# Shaping a nanobody against a putative bacterial restriction endonuclease

The target is a bacterial protein containing a putative restriction endonuclease domain. The site spans helices, neighbouring loops and parts of strands.

Target sequence: MNWQQICEDPQLRNLPYKIELNETGQLIMTPARLIHGAYQARIVRILAKILPSGECITECAINTPKGTKVADVAWFSSQRWEQVKAQYESPIAPEICVEILSPSNSKVEINTKKRLYFAAGAEEVWTCDEQGKLSFWNQTGELEQSGLAHGFPERID

Starting nanobody: EVQLVESGGGVVQPGGSLRLSCAASGFTFSEYWMSWVRQAPGKGPEWVSRINYNGAYTYYADSVKGRFTISRDNSKNTLYLQMNSLRPEDTALYYCARWVGRNDPYDSSSQGTLVTVSS

Backbone model:
């Protein structure tokens, strides 16, 4: 399957799952908890205050060599957003990609997503754990704070 | 260790053509976006072109659009730049790099290949 087919399938609409594709076009569906949506909303609100230009979105589909991966929250500069906004999935990663962790996420899975997002042009990848603690990363390693979204708090719970 | 080796530079007259190659090793080439960057004498680096991991998307600086074509062959781990209708202002050291979210990527250890456009 490809991502356009997923977006157009009425049977997949309004499901309480995060939907991704692997490299063979198989669906990956991850159940969502209530707190997951709350953290998405809080991160978007804070990002919009700190970075009022550009575009902040949730459930950002990104084309990667390992399938379509979905960042829970994303921030695009206006330049990147104008290049991608008409697409079903983004060929380029947003500058900021955020993954909200669940108990089912493995370290290998998260590290793979970081690598894929950076290879697709992300400048920062963030994680938010179940307690609302943020960690920030760039290509070279973990950061004490975001360089793009100055003043973004380490905790949002 | 990441290695990028450019070739194909030389001296050409205005209006001429050159094809640059970049041989990649030490990383999974097919997973990375790649860029060409140039540096003219006495100037800072200038991004020229970018291509995604499978070649489906290409991007060009305005100064080279319509004249230069970026391509890649993932089976040979090689990046290419076809340069047509060359102008004196295209004279520069050309190097390839993995794209890292900016137009000025620096995770390359390459020497580059010199292109000189003069009559």
């Amino acid at each position: 399957m490809n991502w356009q087919q997923i977006c157009e399938d009425p049977q997949l609409r309004n499901l309480p799952y995060k939907i991704e594709l692997n490299e063979t076009g198989q669906l990956i569906m991850t159940p969502a908890r209530l707190i997951h949506g709350a953290y998405q909303a809080r991160i978007v609100r804070i990002l919009a205050k700190i970075l009022p230009s550009g575009e902040c979105i949730t459930e950002c589909a990104i084309n990667t060599p390992k399938g379509t991966k979905v960042a829970d929250v994303a921030w695009f500069s206006s330049q990147r957003w104008e290049q991608v906004k008409a697409q079903y999935e983004s060929p380029i990663a947003p500058e900021i990609c955020v993954e909200i962790l669940s108990p089912s996420n493995s370290k290998v899975e998260i590290n793979t997503k970081k690598r894929l997002y950076f290879a697709a042009g992300a400048e920062e990848v963030w994680t938010c754990d179940e307690q609302g603690k943020l960690s920030f990363w760039n290509q070279t390693g973990e950061l004490e704070q975001s360089g793009l979204a100055h003043g973004f708090p380490e905790r949002i719970d | 260790e990441v290695q990028l080796v450019e070739s194909g530079g030389g001296v050409v007259q205005p209006g001429g053509s050159l094809r640059l190659s970049c041989a990649a090793s030490g990383f999974t080439f097919s997973e990375y976006w790649m860029s060409w960057v140039r540096q003219a004498p006495g100037k800072g680096p200038e991004w020229v072109s970018r291509i995604n991991y499978n070649g489906a998307y290409t991007y060009y600086a305005d100064s080279v659009k319509g004249r230069f074509t970026i391509s890649r062959d993932n089976s040979k781990n090689t990046l290419y730049l076809q340069m047509n209708s060359l102008r004196p202002e295209d004279t520069a050291l050309y190097y390839c790099a993995r794209w890292v979210g900016r137009n000025d990527p620096y995770d390359s250890s390459s020497q580059g290949t010199l292109v000189t456009v003069s009559s």

Every structure and binding effect here comes from computation rather than measurement. Numbering runs sequentially along each chain, without an antibody scheme.

Initially, the binder's Glu31 rests on target Pro65 and forms a salt bridge with Arg115. Binder Tyr32 lies against target Ala119, Trp33 against Pro91 and Ile92, and Tyr57 against Pro91. Binder Tyr53 covers target Thr64 and Pro65 and hydrogen-bonds to Asn63. Binder Trp99 meets target Arg80, Ile92 and Gly121, while binder Gly101 makes a backbone hydrogen bond to that arginine.

Each round mutates the baseline, meaning the best binder so far.

## Across the three binding loops

Round 1. Briefly: what do tyrosine 57 to phenylalanine and glycine 101 to leucine do to predicted binding?

Result: They impair it greatly. No reliable pose emerges, so the fate of the contacts with target Pro91 and Arg80 is unknown. Leucine may crowd a spot that suits glycine, but the mutations are not separated.

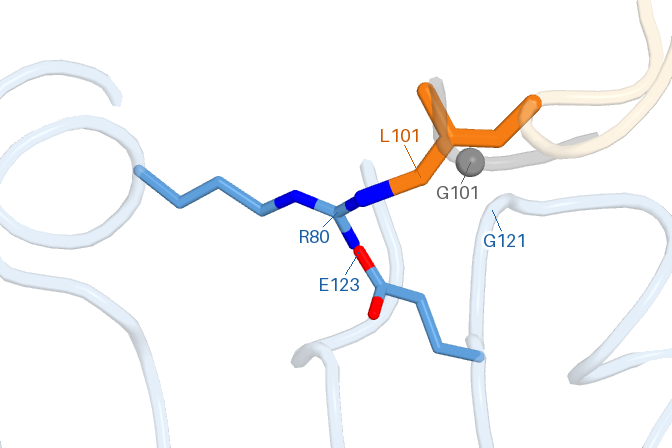
Glycine 101 to leucine, old in gray and new in orange, with target Arg80, Gly121 and Glu123 in blue. In every panel, a dashed line is a polar contact in that particular model; the discussion ignores those that don't recur across predictions.

Round 2. True or false: with glutamate 31 to aspartate and glycine 101 to tyrosine, predicted binding is less tight than the baseline's.

Result: True, far less tight, and the binder's placement becomes uncertain. Aspartate keeps the charge that pairs with target Arg115, so suspicion falls on the bulky ring replacing glycine.

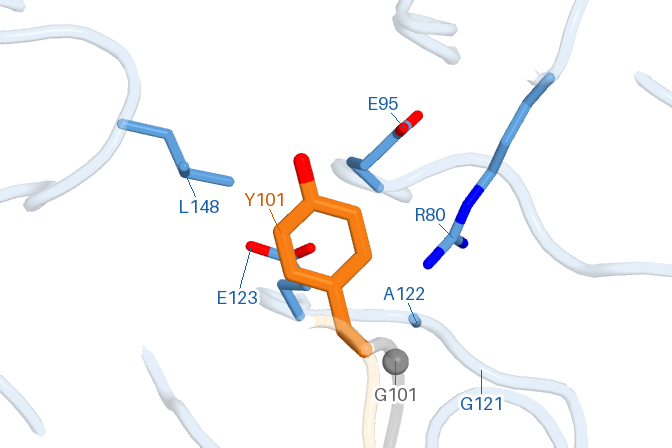
Glycine 101 to tyrosine, overlaid on the earlier pose, with target Arg80, Glu95 and Glu123.

Round 3. Pick the word for predicted binding after glutamate 31 to aspartate, tryptophan 33 to alanine, tyrosine 57 to phenylalanine and valine 100 to aspartate: stronger or weaker?

Result: Much weaker, without a trustworthy pose. Alanine may be too small to cover target Pro91 and Ile92 as tryptophan does, though any of these mutations could contribute.

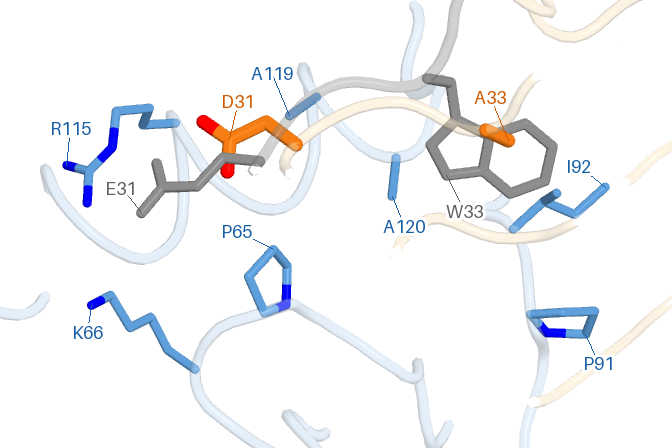
Glutamate 31 to aspartate and tryptophan 33 to alanine, with target Pro65, Pro91, Ile92 and Arg115.

Round 4. In brief, how do glutamate 31 to phenylalanine, tyrosine 57 to leucine, tryptophan 99 to aspartate and arginine 102 to lysine affect predicted binding?

Result: Hardly at all, and the baseline stays. The binder sits differently, however. Its Phe31 now meets target Arg80, Gln83, Val84 and Ile92, its Leu57 target Ala119, and its Lys102 target Glu23. Binder Asp99 makes a backbone hydrogen bond to target Asn63. Similar outcomes can hide different interfaces.

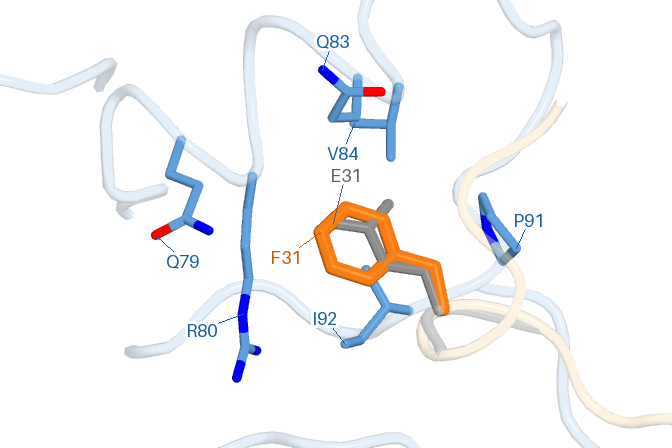
Glutamate 31 to phenylalanine, the old binder overlaid on the new pose, with target Arg80, Gln83, Val84 and Ile92.

Round 5. True or false: tryptophan 99 to leucine with glycine 101 to arginine loosens predicted binding.

Result: True, severely, and no convincing complex forms. Leucine offers less surface than tryptophan, and the new arginine might repel target Arg80; either could matter.

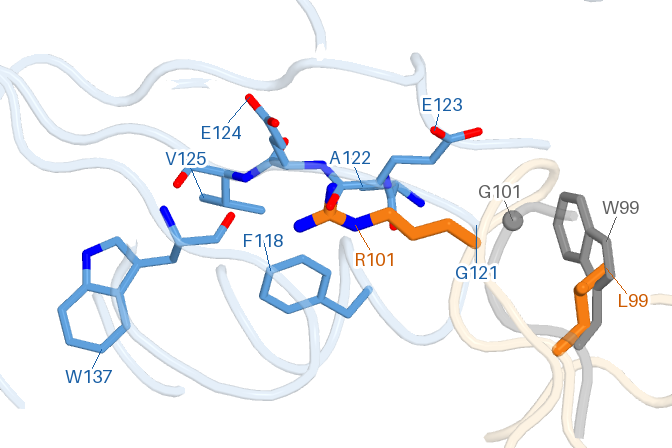
Tryptophan 99 to leucine and glycine 101 to arginine, overlaid on the earlier pose, with target Phe118, Gly121 and Glu123.

## Around the target's Pro65 and Pro91

Round 6. Stronger or weaker: what is predicted for tryptophan 33 to lysine with tyrosine 53 to phenylalanine?

Result: Much weaker, with the pose unresolved. Plausibly, lysine's charge suits the nonpolar target Pro91 and Ile92 poorly, while phenylalanine lacks a hydroxyl to offer target Asn63.

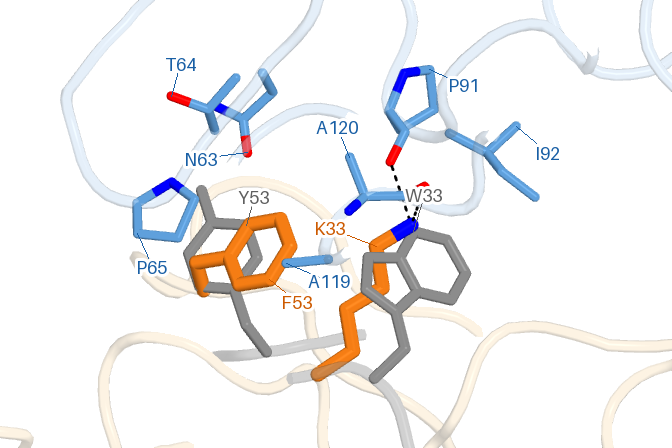
Tryptophan 33 to lysine and tyrosine 53 to phenylalanine, with target Asn63, Pro65, Pro91 and Ile92.

Round 7. Briefly: what happens to predicted binding with tyrosine 53 to phenylalanine, asparagine 54 to aspartate, valine 100 to leucine and glycine 101 to tyrosine?

Result: It falls sharply, and the binder cannot be placed reliably. Its Asn54 and Val100 have little contact to lose, so the likelier causes are positions 53 and 101, which hydrogen-bond to the target in the baseline.

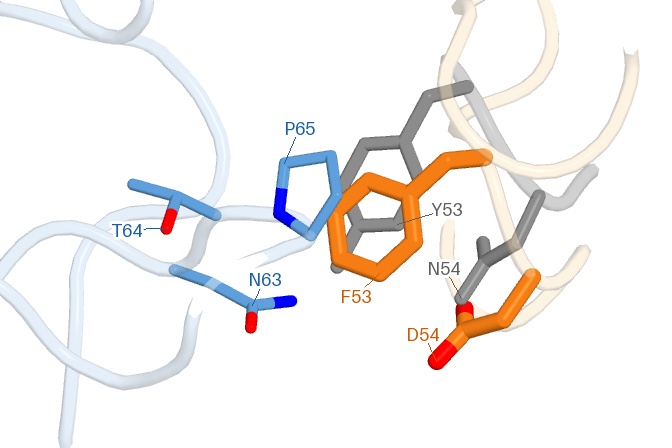
Tyrosine 53 to phenylalanine and asparagine 54 to aspartate, with target Asn63, Thr64 and Pro65.

Round 8. True or false: glutamate 31 to aspartate with tryptophan 33 to valine gives looser predicted binding than the baseline, still the starting design.

Result: False; it is predicted to be far tighter. Binder Asp31 keeps both target Pro65 and the Arg115 salt bridge. Binder Val33 nestles against target Ile92 and Ala120, and its backbone hydrogen-bonds to that of target Ala119. The smaller, branched side chain may let the backbones approach.

Elsewhere, binder Arg50 gains a hydrogen bond to target Gln83, while binder Asn52 and Tyr53 settle against target Pro91 and Asn63, respectively. Neither mutation is tested alone, and both enter the baseline.

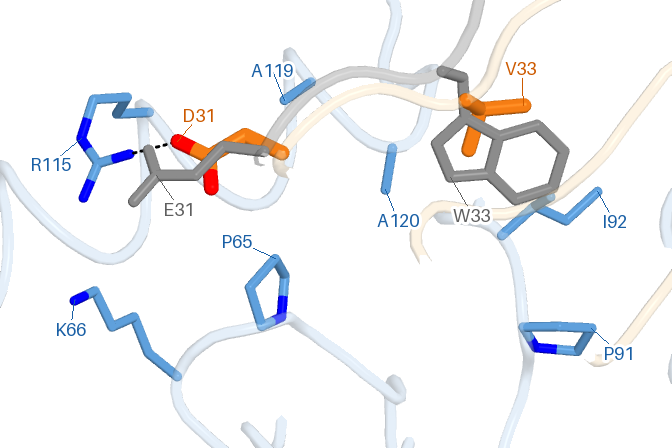
Tryptophan 33 to valine and glutamate 31 to aspartate, with target Pro65, Ile92, Arg115, Ala119 and Ala120.

Round 9. Choose the word for predicted binding after aspartate 31 to methionine: stronger or weaker?

Result: Much weaker, with no dependable pose. Neutral methionine cannot form a salt bridge with target Arg115, suggesting that this arrangement favors an acid. Phenylalanine is tolerated here in round 4, but in a different pose.

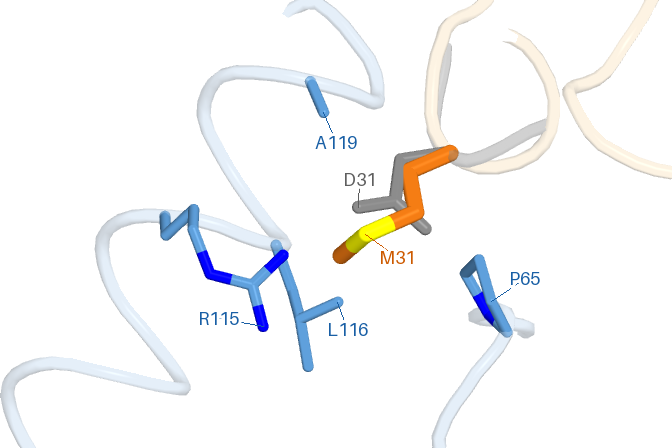
Aspartate 31 to methionine, overlaid on the earlier pose, with target Pro65 and Arg115.

Round 10. In short, what do aspartate 31 to asparagine and asparagine 54 to serine do to predicted binding?

Result: They impair it heavily, leaving the pose in doubt. Binder Asn54 only grazes target Asn63. Asparagine at 31 keeps aspartate's shape without its charge, again pointing toward the salt bridge.

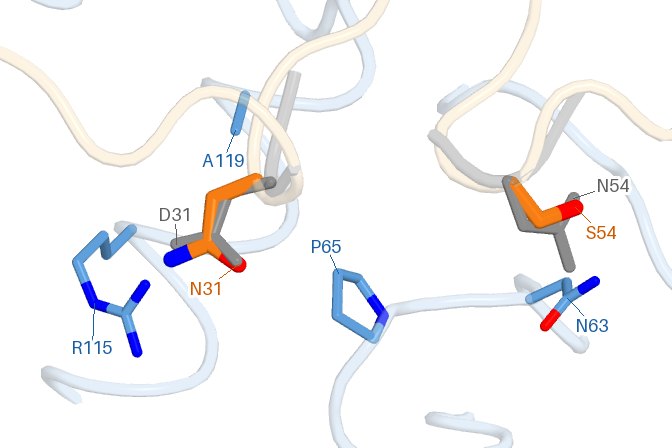
Aspartate 31 to asparagine and asparagine 54 to serine, overlaid on the earlier pose, with target Asn63, Pro65 and Arg115.

Round 11. True or false: tyrosine 57 to threonine with tryptophan 99 to glutamate weakens predicted binding.

Result: True, greatly, and no clear placement emerges. In the baseline, binder Tyr57 covers target Gln87 and Pro91, and binder Trp99 covers target Arg80, Ile92 and Gly121. Smaller polar side chains probably cannot replace those rings in this pose.

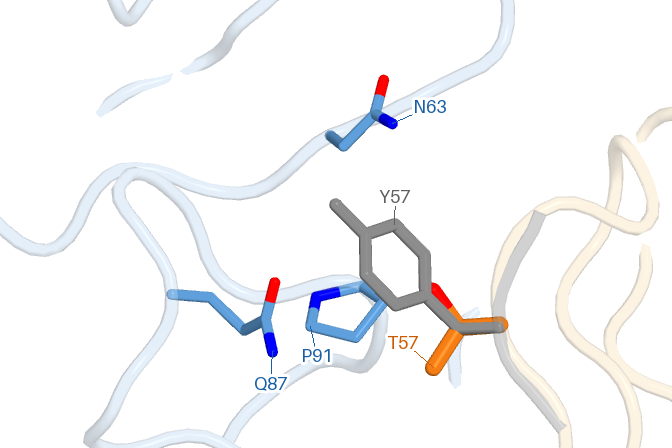
Tyrosine 57 to threonine, overlaid on the earlier pose, with target Gln87 and Pro91.

Round 12. Is predicted binding stronger or weaker with aspartate 31 to serine, tyrosine 32 to glutamine, asparagine 54 to glycine and tyrosine 57 to tryptophan?

Result: Much weaker, and the complex is too uncertain to read. The acid facing target Arg115 is gone again, but the side chains against target Ala119 and Pro91 also change, so the cause stays open.

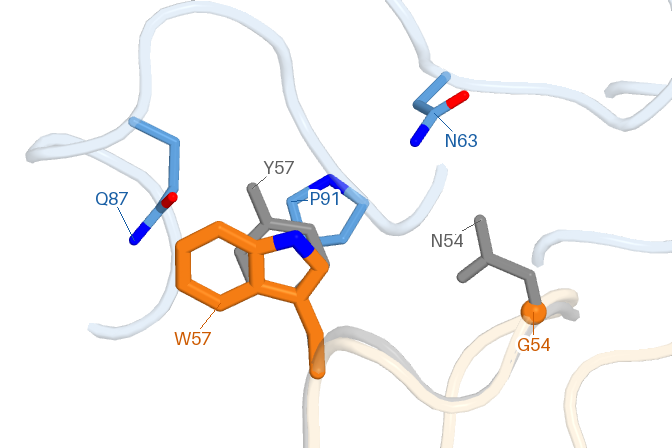
Tyrosine 57 to tryptophan and asparagine 54 to glycine, overlaid on the earlier pose, with target Asn63, Gln87 and Pro91.

## The binder's third loop and its neighbours

Round 13. Briefly: how do tyrosine 32 to glutamine and glycine 101 to arginine affect predicted binding?

Result: They impair it greatly. Binder Gln32 still touches target Ala119, but binder Arg101 finds no steady partner in place of glycine's bond to target Arg80. Binder Trp99 also leaves target Ile92. Every enlargement of Gly101 fares badly, suggesting a need for smallness or flexibility, though none is tested alone.

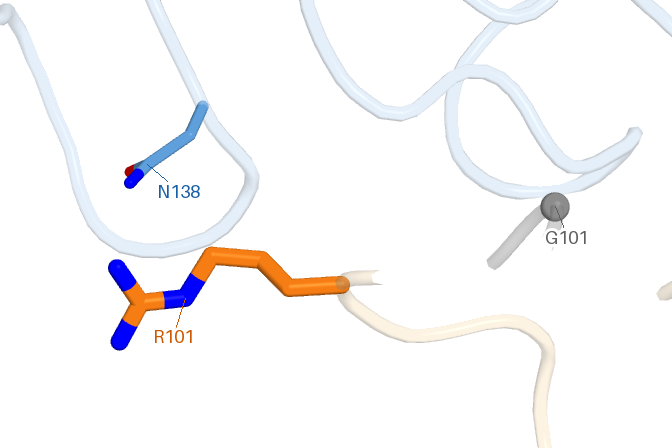
Glycine 101 to arginine, the old binder overlaid on the new pose, with target Asn138.

Round 14. True or false: tyrosine 32 to phenylalanine, tyrosine 57 to phenylalanine, tryptophan 99 to tyrosine and arginine 102 to isoleucine together loosen predicted binding.

Result: False; they tighten it, and all join the baseline. Binder Phe32 keeps target Ala119, and binder Phe57 keeps target Gln87 and Pro91, minus the hydrogen bond to Gln87. Binder Tyr99 shifts to target Phe118 and Gln139. Binder Ile102 trades a salt bridge with target Glu123 for a backbone hydrogen bond to it, and lies against target Trp75, Glu123 and Leu148.

Binder Trp47 also reaches target Gln79. Binder Arg50 loses its bond to target Gln83 and sits by target Ile92 and Arg80, while binder Tyr53 loses one to target Thr64's backbone. Added nonpolar contact may outweigh the polar losses, but no single mutation can take the credit.

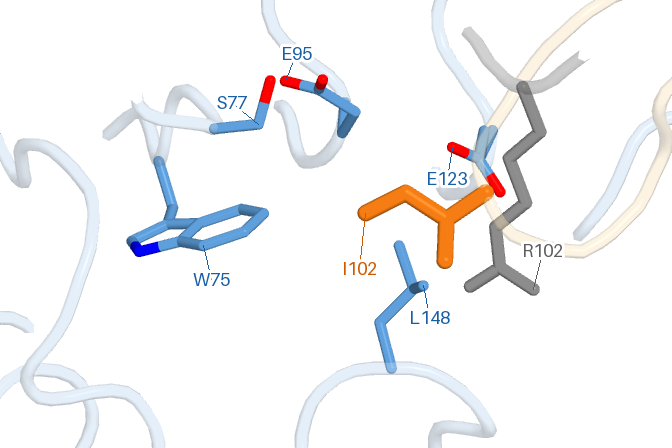
Arginine 102 to isoleucine, the old binder overlaid on the new pose, with target Trp75, Glu123 and Leu148.

Round 15. Pick the word for predicted binding after asparagine 103 to glutamine: stronger or weaker?

Result: Stronger, and the mutation is kept. Binder Asn103 skims target Glu123, Gly147 and Leu148, whereas the longer glutamine brushes only Glu123. Binder Ile102 also stops packing against that glutamate. These contacts do not explain the gain.

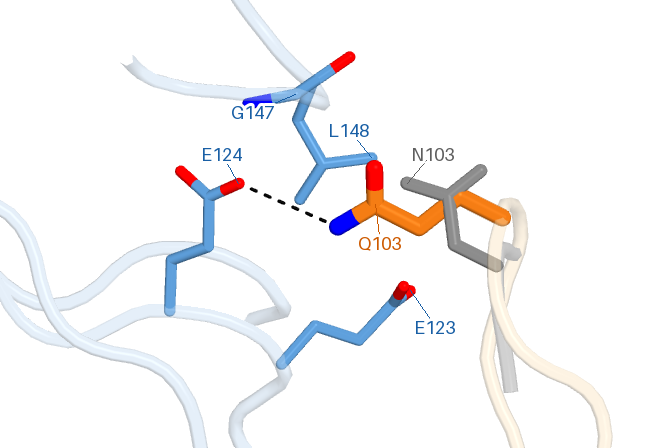
Asparagine 103 to glutamine, with target Glu123, Gly147 and Leu148.

## In and beside the binder's second loop

Round 16. In brief, what does tyrosine 53 to asparagine do to predicted binding?

Result: It impairs it severely, leaving no credible pose. Tyrosine spans target Asn63, Thr64 and Pro65 while hydrogen-bonding to Asn63. Asparagine can hydrogen-bond too, but probably lacks the reach and flat surface.

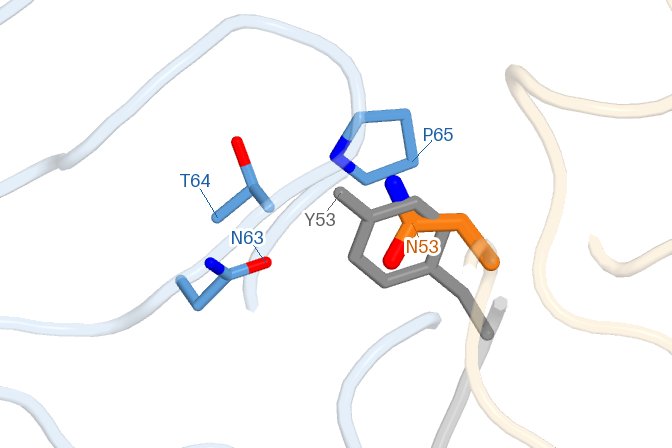
Tyrosine 53 to asparagine, with target Asn63, Thr64 and Pro65.

Round 17. True or false: the arginine 50 to aspartate variant is predicted to bind less tightly than the baseline.

Result: True, far less tightly. Binder Arg50 sits near the positive target Arg80, so an acid looks attractive. Yet the short aspartate gives up target Ile92 and merely grazes Gln83. Binder Trp47 and Tyr59 lose target Gln79 and Ile92, respectively, and binder Tyr99 swings from target Phe118 to Arg80 and Gly121. Packing seems to matter more here than relieving repulsion.

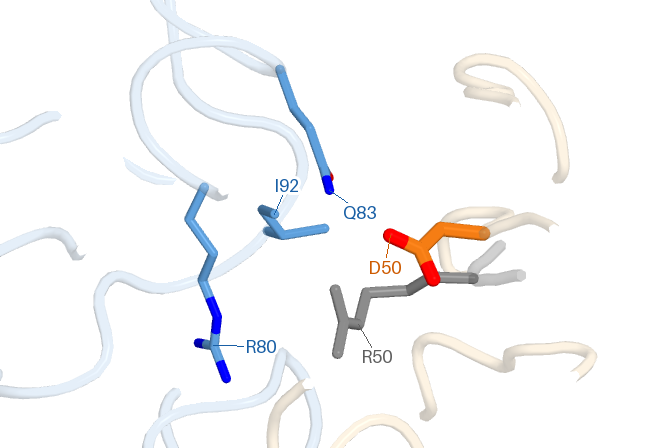
Arginine 50 to aspartate, with target Arg80, Gln83 and Ile92.

Round 18. Stronger or weaker: what is predicted for phenylalanine 57 to tyrosine with glutamine 103 to lysine?

Result: Much weaker. Binder Tyr57 keeps target Gln87 and Pro91, while binder Lys103 makes no lasting contact. Hydrogen bonds appear to target Gln83, Asn63 and Thr64, but binder Trp47 and Asn52 lose their packing against target Gln79 and Pro91. The contacts do not reveal which mutation is responsible.

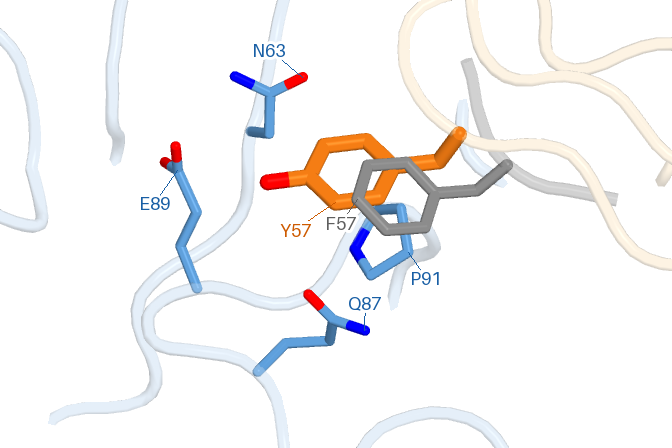
Phenylalanine 57 to tyrosine, with target Asn63, Gln87 and Pro91.

## The whole interface

The best design comes from round 15 and is predicted to bind far more tightly than the start, with a confidently modelled interface. Its mutations give Asp31, Phe32, Val33, Phe57, Tyr99, Ile102 and Gln103.

Final nanobody: EVQLVESGGGVVQPGGSLRLSCAASGFTFSDFVMSWVRQAPGKGPEWVSRINYNGAFTYYADSVKGRFTISRDNSKNTLYLQMNSLRPEDTALYYCARYVGIQDPYDSSSQGTLVTVSS

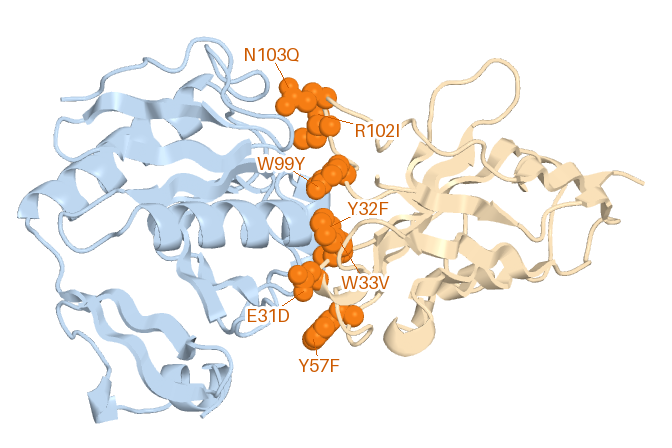
The final complex, with the target pale blue, the binder pale orange and the side chains that differ from the start as orange spheres.

What does this target want? In the binder's first loop, the predictions favor an acid at 31 beside target Pro65, although the Arg115 salt bridge is not among the final contacts. At 33 they favor compact, nonpolar valine against target Ile92 and Ala120, its backbone bonded to target Ala119.

Around the second loop, they favor a long arginine at 50 reaching target Ile92, and tyrosine at 53 across target Asn63 to Pro65. As a group, they favor rings at binder positions 32, 57 and 99, facing target Ala119, Pro91 and Phe118 respectively, with isoleucine at 102 against target Trp75 and Leu148. Glutamine at 103 helps for reasons that remain unclear.

In this pose, the predictions argue against removing the binder's charge at 31, placing a short acid at 50 or losing the ring at 53. Less certainly, because those mutations come in combinations, they also discourage alanine or lysine at 33 and any bulky replacement for Gly101.